A minibinder against an HPF/RaiA family protein

The starting design is an 81-residue minibinder that lays a short strand and two helices against the β-sheet of its target, an HPF/RaiA family ribosome-associated protein from Hydrogenophaga sp.

Target: MKVNFARWGFSDWDTPQNEDSTMKIQVNTDAHIDGHEQLSEGVTRTVSHVLKRFQDHVTRVEVHLSDLNGEKGGQPDKRCVMEARLEGRQPVAATDVAGSLDQAVRGAVEKLARLIDSQLGRASSNERSPVKPTAD

Starting binder: PPDDGDAYVITPEFILEVFRILREAGFPLPPEAEQRAVAEKGYDTPSNIFYANMKPGATDEERDRFYNALLDAFEEAARRQ

Modelled complex:
Amino acid sequence: MKVNFARWGFSDWDTPQNEDSTMKIQVNTDAHIDGHEQLSEGVTRTVSHVLKRFQDHVTRVEVHLSDLNGEKGGQPDKRCVMEARLEGRQPVAATDVAGSLDQAVRGAVEKLARLIDSQLGRASSNERSPVKPTAD
Amino acid sequence: PPDDGDAYVITPEFILEVFRILREAGFPLPPEAEQRAVAEKGYDTPSNIFYANMKPGATDEERDRFYNALLDAFEEAARRQ
Repeated sequence: MKVNFARWGFSDWDTPQNEDSTMKIQVNTDAHIDGHEQLSEGVTRTVSHVLKRFQDHVTRVEVHLSDLNGEKGGQPDKRCVMEARLEGRQPVAATDVAGSLDQAVRGAVEKLARLIDSQLGRASSNERSPVKPTAD
Repeated sequence: PPDDGDAYVITPEFILEVFRILREAGFPLPPEAEQRAVAEKGYDTPSNIFYANMKPGATDEERDRFYNALLDAFEEAARRQ
């Protein structure tokens, strides 16, 4: 049991907000992919970088990597299925297959970024009124 | 092969279709009420489906087989959207 030092925050709301607004990234691999810790670190950096402009909206990303059994080398046989959890919306996912794990991750996250941009509405539409109404 | 040049939205219907595909592939599934609960939550979907279907004591081969079948089902369900 963790003692929660609740800052005299507003009892109308939930617990105190996270002081760390970093999106959470989970990397899962099949049993044949080596170097999970090192791979996970690199994937996390790539996903964080590409999705940086959405960090206030994307709360979690799941990255699922598999080797499609490329016994014959030279074929694109690494797959990435990536799901992003969007605050207040249905999740979105993307898939890419490539000749390396890094390429599959990059392809998937770039496809995902395009859809997230579309799902959140075009930024120009949402920027017309940066000053909030008197709701506070 | 699926048209995986694009991203797709995960809806409750998508998740239920993933379960249907896994059932058709012969994998044991949780009760339908639990499947609907996963679909209604609609977050952390690959992990939630994986863990809902995997019992303690599964071998690495069993986990791998199911994991890849799950990812195949995601692709197939996406094609059906």

The binder's Y8 and I10 make backbone hydrogen bonds with target A93 and P91, extending the sheet. Binder residues 45 to 47 in helix 3 sit over target E62, H64 and E83. From helix 4, Y67 lies against target N28 to D30, L71 covers target H64, R79 and V81, and D72 and E75 form salt bridges with target R79.

All structures and effects on binding here are computed predictions, not measurements. Each design mutates the incumbent, the best binder so far.

1. For the D6->A/T11->I/D44->E variant, predicted binding deteriorates. All three original residues only graze the target. Now A6 pairs its backbone with target T95, I11 rests on target Q90, and E44 reaches target F10. But the pose shifts, Y8 loses its hydrogen bond to target T95, and Y67 stops packing against target N28. The new contacts apparently do not repay the disturbance.

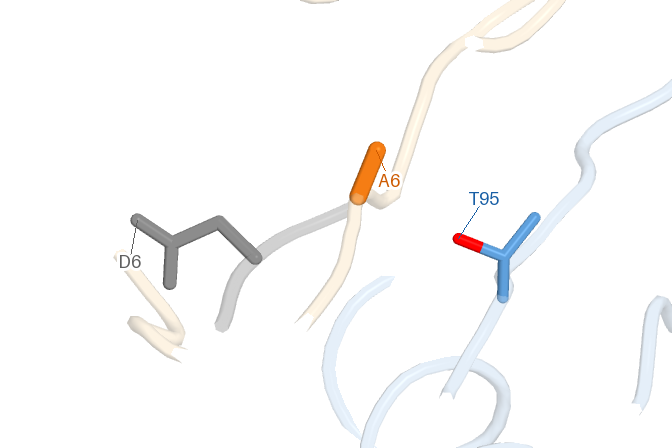
D6->A beside target T95, with the old binder laid onto the new pose, the old side chain gray, the new one orange and target residues blue. In every panel, a dashed line is a polar contact in that particular model; the description keeps to bonds found in a majority of the models.

2. Modelled engagement by the G42->T/S47->G/L71->Q variant wanes sharply. Position 42 stays peripheral, while G47 gives up the serine's hydrogen bond to target E62. Q71 hydrogen-bonds to target S66 and R79 but leaves target H64, and the binder moves. Removing a hydroxyl and making a packing residue polar could both be costly.

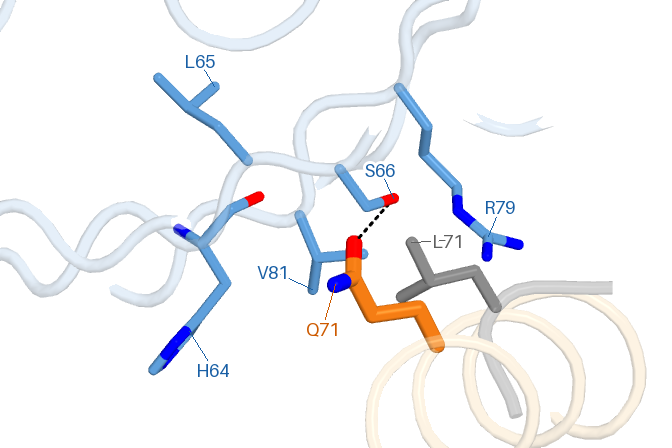
L71->Q among target H64, S66, R79 and V81.

3. Compared with the incumbent, the binder carrying D4->V/Y8->E/Y43->W shows a large loss of predicted affinity. V4 remains marginal, and W43 leans on target R85 as the tyrosine did. E8 keeps the backbone pairing with target A93 but loses the packing there and the hydrogen bond to target T95. I suspect position 8, since a carboxylate is poor cover for an alanine.

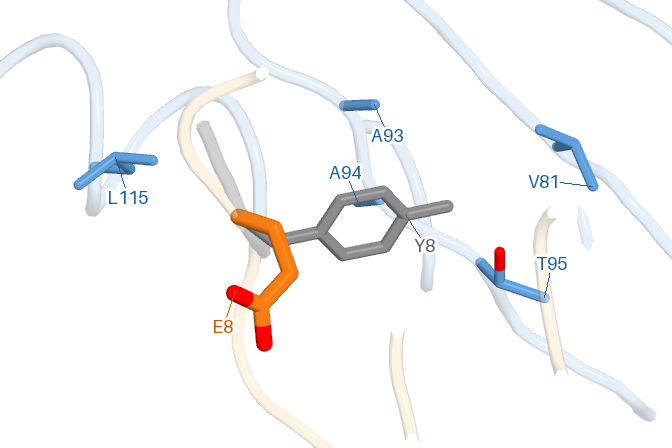
Y8->E near target V81, A93 and T95.

4. With D6->L/G42->S/Y67->F, computed binding is on par with that of the incumbent, which stays. L6 gains backbone pairing and packing with target T95, while S42 remains marginal. F67 cannot make the tyrosine's hydrogen bonds to the backbone of target N28 and L65, yet its ring occupies the same site. The ring may matter more than the hydroxyl, though gains elsewhere could mask a loss.

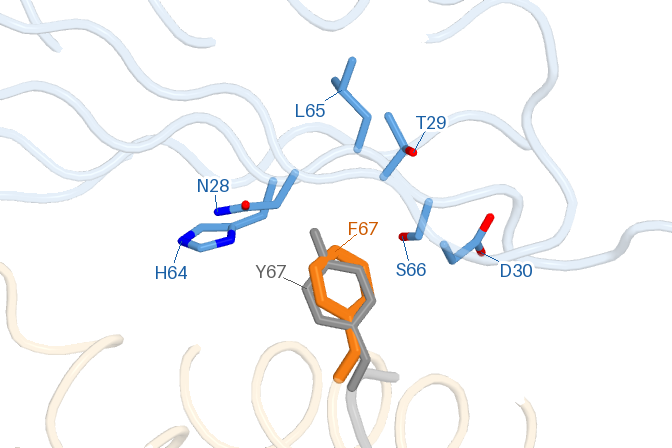
Y67->F against target N28 to D30 and H64 to S66.

5. In this model, D4->P/I10->P/D44->N appears to leave the binder much worse at binding. No reliable pose emerges, so there are no new contacts to read. Proline lacks an amide hydrogen, and at position 10 it would plausibly break the backbone pairing with target P91.

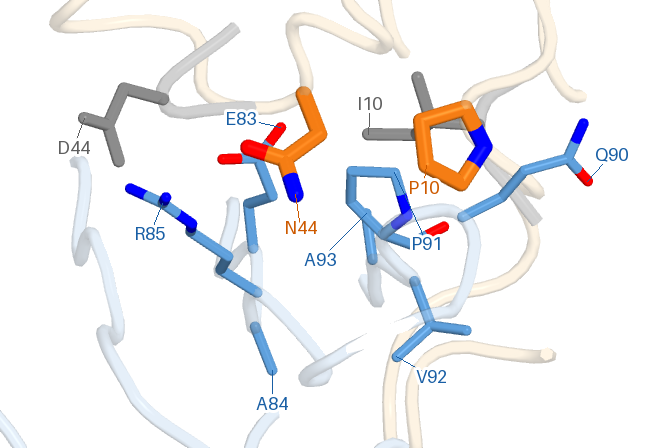
I10->P and D44->N, laid onto the earlier design's pose, near target E83, R85, P91 and A93.

6. For the A7->V/Y43->G/T45->S variant, binding is predicted to deteriorate. V7 keeps the alanine's partners, target A94, K111 and L115. G43 replaces packing on target R85 with a backbone hydrogen bond, and the hydroxyl at 45 switches from target E83 to E62. Binder I10 also lifts off target A93, so thinner packing may explain the loss.

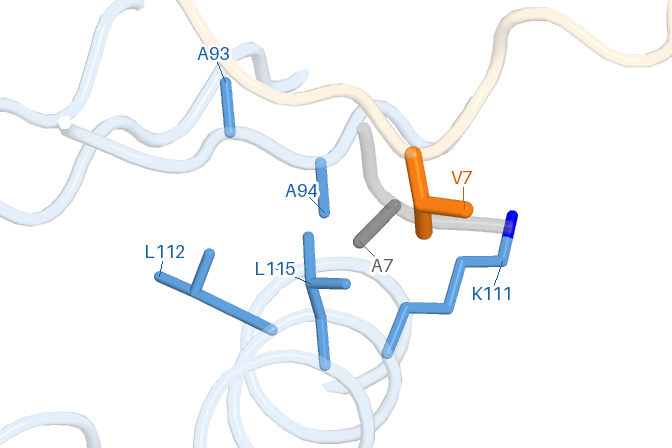
A7->V facing target A94, K111 and L115.

7. Predicted engagement by the D6->N/A7->V/V9->A variant wanes. N6 gains backbone pairing with target T95, but V7 no longer packs against target A94, and A9 hardly reaches target Q90, where the valine rested. The strand seems to prefer its original arrangement, small at 7 and larger at 9.

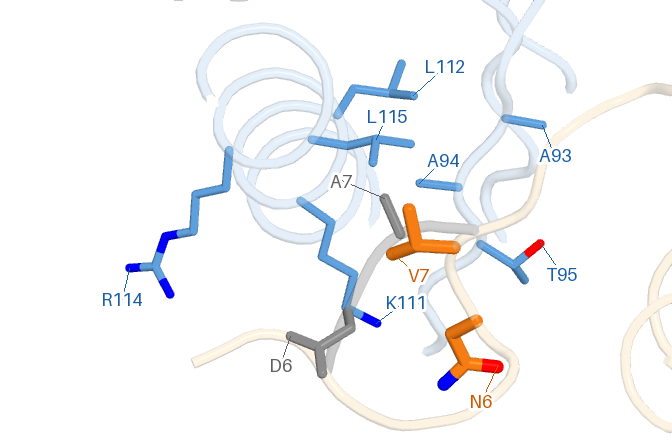
A7->V and D6->N beside target A94, T95, K111 and L115.

8. Against the incumbent, the binder carrying Y43->L/N68->H/L71->K shows a large loss of computed affinity. In a shifted pose, L43 trades packing on target R85 for a backbone hydrogen bond, and H68 lacks the asparagine's bond to target S66. K71 abandons target H64 and V81 and lies against target R79. A positive charge beside that arginine is the likeliest problem.

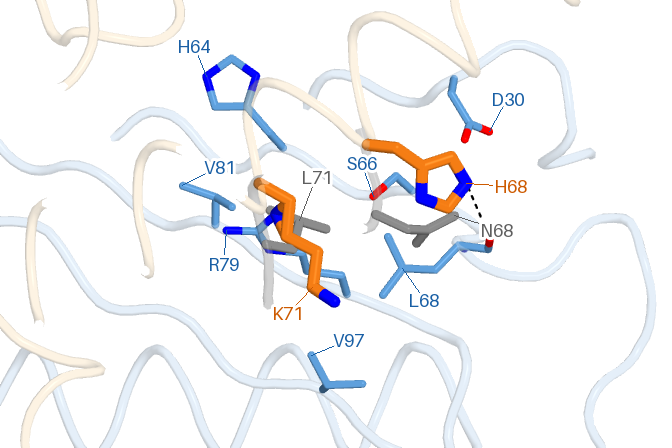
L71->K and N68->H near target D30, H64, S66, R79 and V81.

9. With D64->N/N68->A/L71->I, modelled binding is weaker than the incumbent's. N64 removes a like-charge approach to target D30, but also the hydrogen bond to target A31. A68 makes no lasting contact, and I71 keeps target H64 and V81 while losing R79. Any electrostatic relief seems outweighed by a looser helix 4.

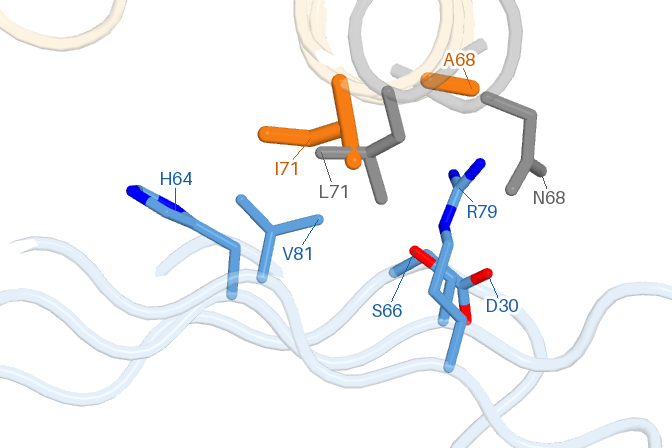
L71->I and N68->A over target H64, S66, R79 and V81.

10. In this model, A7->L/Y43->L/Y67->R leaves the binder far worse at binding. The complex is too uncertain to assign contacts. Arginine replaces a well-seated ring at 67, and leucine may crowd target K111 and L115 at position 7, but neither cause is isolated.

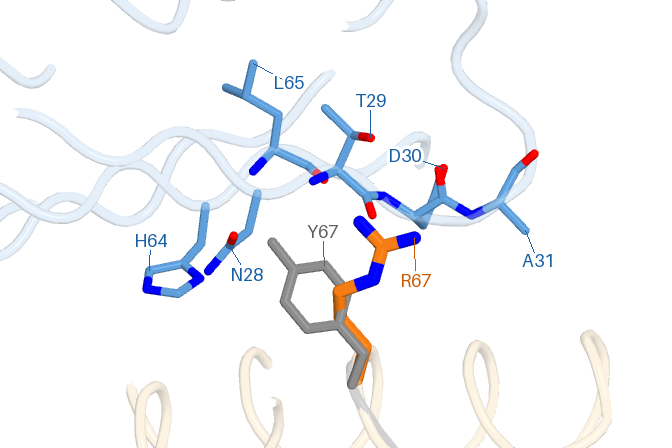
Y67->R, laid onto the earlier design's pose, near target N28, D30, H64 and L65.

11. For the T11->S/D64->P/E75->D variant, expected binding deteriorates. S11 stays marginal, P64 loses the aspartate's contacts with target D30 and A31, and the pose shifts. D75 preserves the salt bridge to target R79 but not the packing against target R79 and T95. Shorter reach and a proline within a helix could both contribute.

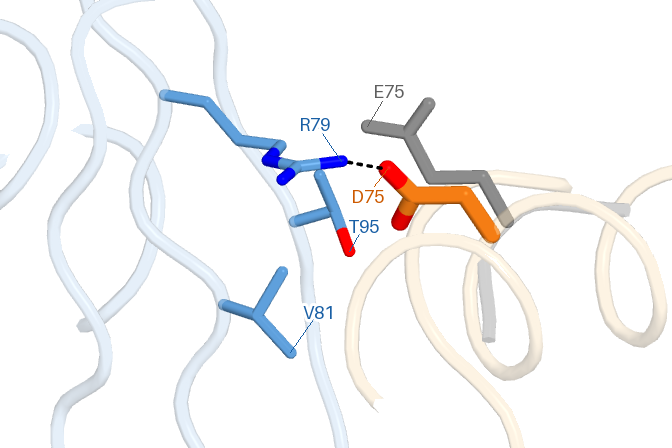
E75->D beside target R79, V81 and T95.

12. Predicted engagement by the D44->N/T45->S/N68->H variant intensifies, and it becomes the incumbent. N44 is peripheral, and S45 hydrogen-bonds to target E62 instead of E83. H68 leaves target S66 to pack against and hydrogen-bond with target D30, while binder S47 gains a bond to target N28. Removing a negative charge near the target's glutamates may help. Each mutation has also appeared in a losing design, so its company evidently matters.

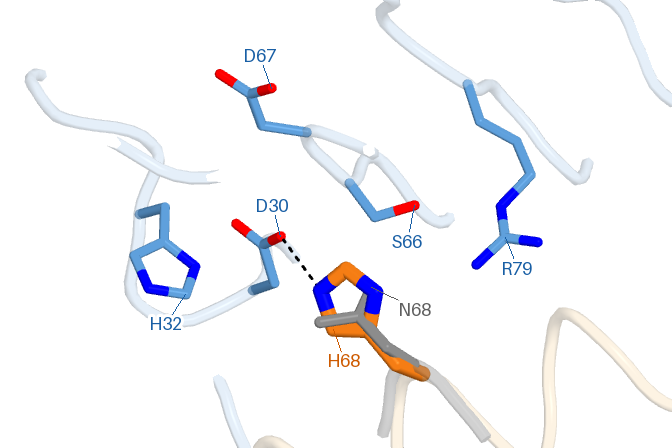
N68->H near target D30, H32 and S66.

13. Compared with this incumbent, the binder carrying A25->R/P46->I/H68->N shows essentially no change in predicted affinity and is not kept. R25 makes no stable contact. I46 packs against target H64 and V81 and makes a backbone hydrogen bond to target E83. N68 exchanges target D30 for bonds to target S66 and R79. Either the histidine is dispensable or the change at 46 compensates for it.

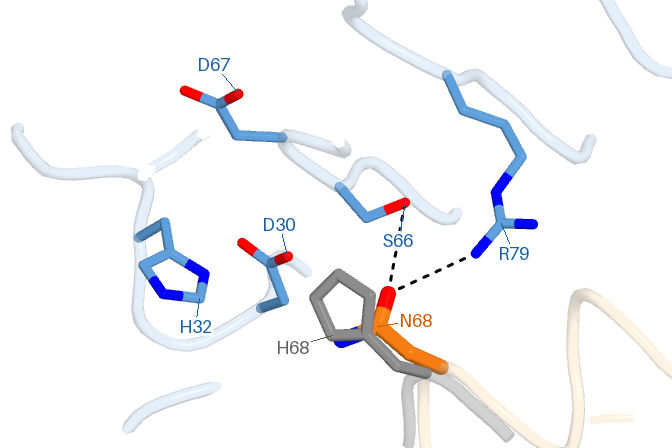
H68->N near target D30, S66 and R79.

14. With I10->A/P12->N/E75->R, computed binding is far weaker than the incumbent's. A10 holds target P91 but no longer reaches target A93, and position 12 remains marginal. R75 loses the salt bridge to target R79 and the associated packing. Charge reversal and reduced nonpolar cover are both plausible causes.

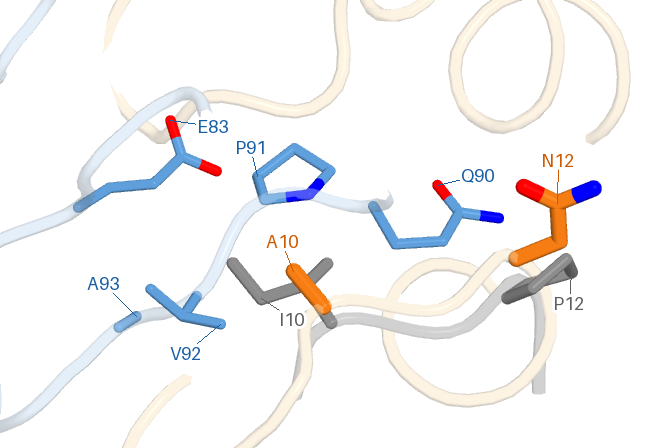
I10->A and P12->N beside target Q90, P91 and A93.

15. In this model, D6->S/Y8->T/I10->Q appears to leave the binder worse at binding. All three backbone pairings survive, but S6 and T8 lose the incumbent's packing on target T95 and A93, respectively. Q10 adds contact with target E83, yet puts a polar amide against nonpolar target P91 and A93. The strand seems to need side-chain packing as well as pairing.

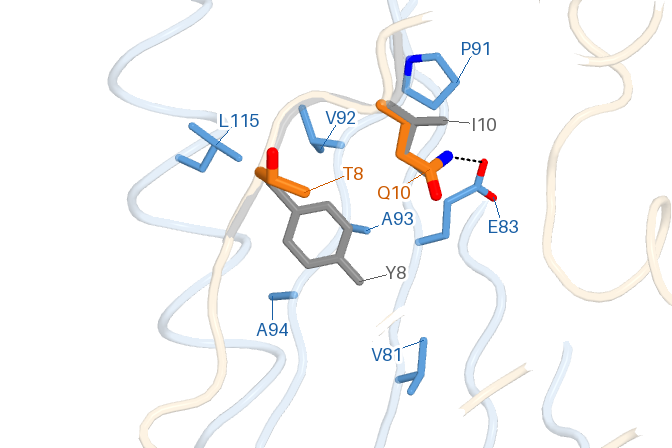
I10->Q and Y8->T over target V81, E83, P91 and A93.

16. For the D6->E/H68->N/L71->W variant, predicted binding deteriorates greatly. E6 keeps only its backbone pairing with target T95, and N68 loses target D30. W71 touches the same residues as the leucine, but the binder shifts, and its S47 loses hydrogen bonds to target Q26, N28 and E62. The bulky indole may be levering it out of place.

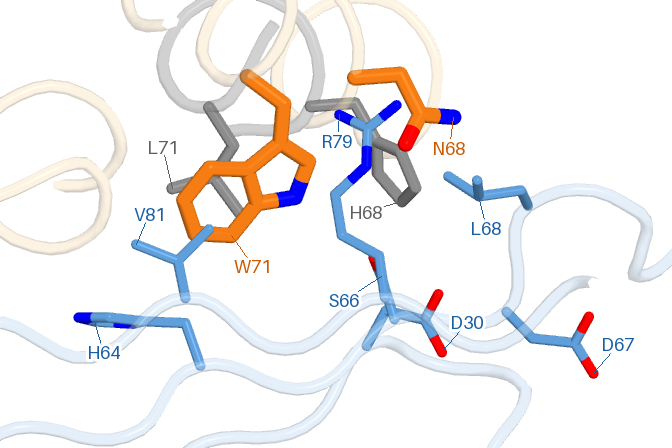
L71->W and H68->N near target D30, H64, R79 and V81.

17. Modelled engagement by the D4->N/I10->L/S47->Y variant falls steeply. N4 stays peripheral, and L10 retains the isoleucine's contacts while adding target E83. Y47 replaces hydrogen bonds to target Q26, N28 and E62 with packing on target N28 and H64, and the pose moves. A large ring in a small polar site is my main suspect.

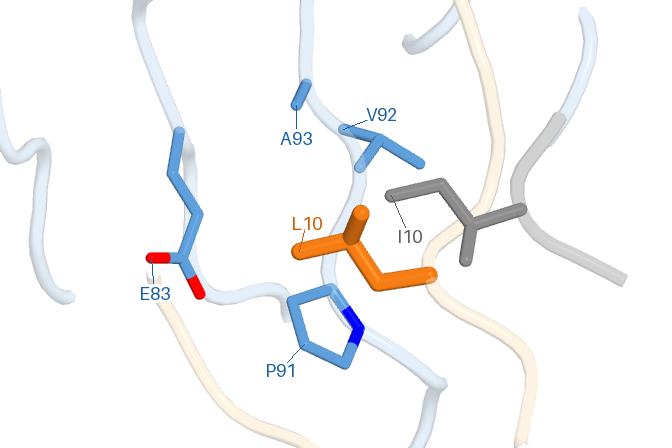
I10->L against target E83, P91, V92 and A93.

18. Against the incumbent, the binder carrying E34->R/P46->G/T59->S shows a gain in predicted affinity and takes its place. Positions 34 and 59 make no lasting target contact before or after. G46 gives up the proline's packing on target H64 and E83 for a backbone hydrogen bond to that glutamate. Binder I10 gains packing on target E83 and V92, and N44 bonds to target R60, although binder S45, S47 and Y67 each lose a hydrogen bond. Freeing the amide at 46 may help, but I46 also bonds to target E83 in design 13 without a net gain, so glycine's small size or the other mutations may matter too.

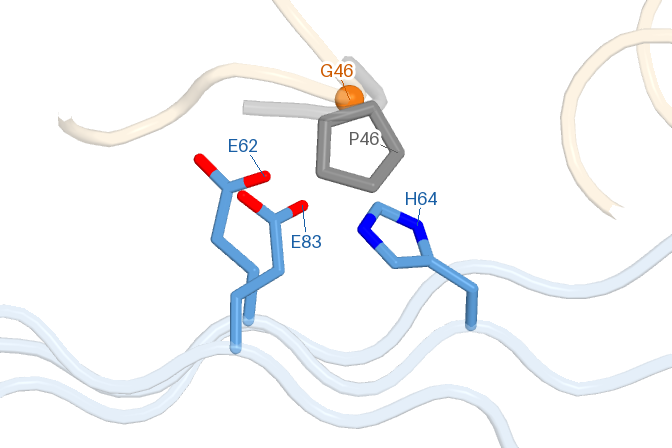
P46->G beside target E62, H64 and E83.

19. With D3->P/K41->N/Y43->Q, expected binding is weaker than the incumbent's. P3 stays off the target, and N41 only brushes it. Q43 exchanges the ring's packing on target R85 and P91 for a backbone hydrogen bond to that arginine. The pose shifts and binder N44 loses target R60 and E62, suggesting that the ring helps seat this loop.

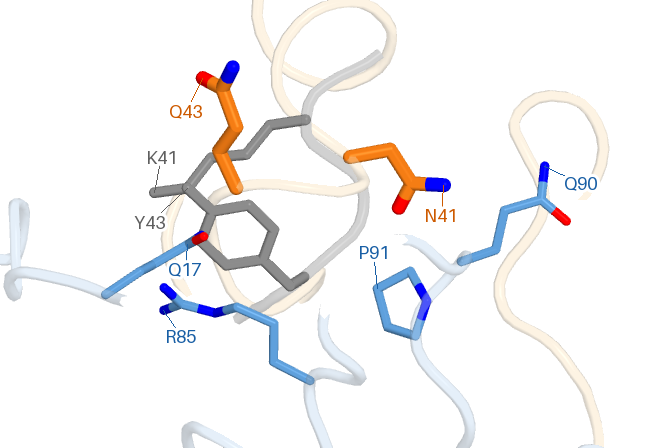
Y43->Q and K41->N near target R85, Q90 and P91, with the old binder laid onto the new pose.

The best binder overall is design 18, which carries E34->R/D44->N/T45->S/P46->G/T59->S/N68->H relative to the start. It is predicted to bind far better than the starting design, through a confidently modelled interface.

Final binder: PPDDGDAYVITPEFILEVFRILREAGFPLPPEARQRAVAEKGYNSGSNIFYANMKPGASDEERDRFYHALLDAFEEAARRQ

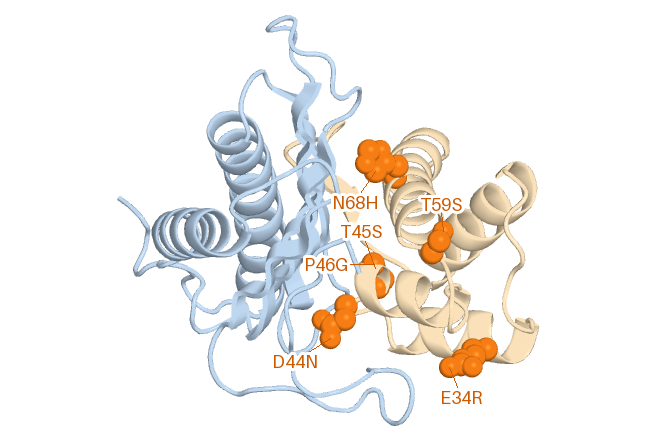
The whole final complex, with the target pale blue, the binder pale orange and the side chains that differ from the start as orange spheres.

Because the mutations come in groups, the preferences at single positions are inferences. The predictions favor a binder strand paired along target P91 to T95, with a small alanine at 7, an aromatic ring at 8 and branched nonpolar side chains at 9 and 10. Over the polar patch around target R60, E62 and E83, they favor a neutral asparagine at binder position 44 and small residues at 45 to 47, including a hydrogen-bonding serine at 47. Beside these, binder Y43 rests on target R85.

On binder helix 4, the predictions favor an aromatic ring at 67, a hydrogen-bonding residue at 68, leucine at 71, and acids at 72 and 75 facing target R79. They disfavor designs with proline at 10 or 64, extra bulk at 7, 47 or 71, a polar residue at 71, or positive charge at 67, 71 or 75. Added contacts alone are a poor guide, since every design that shifts the pose is predicted to bind worse, whatever it picks up.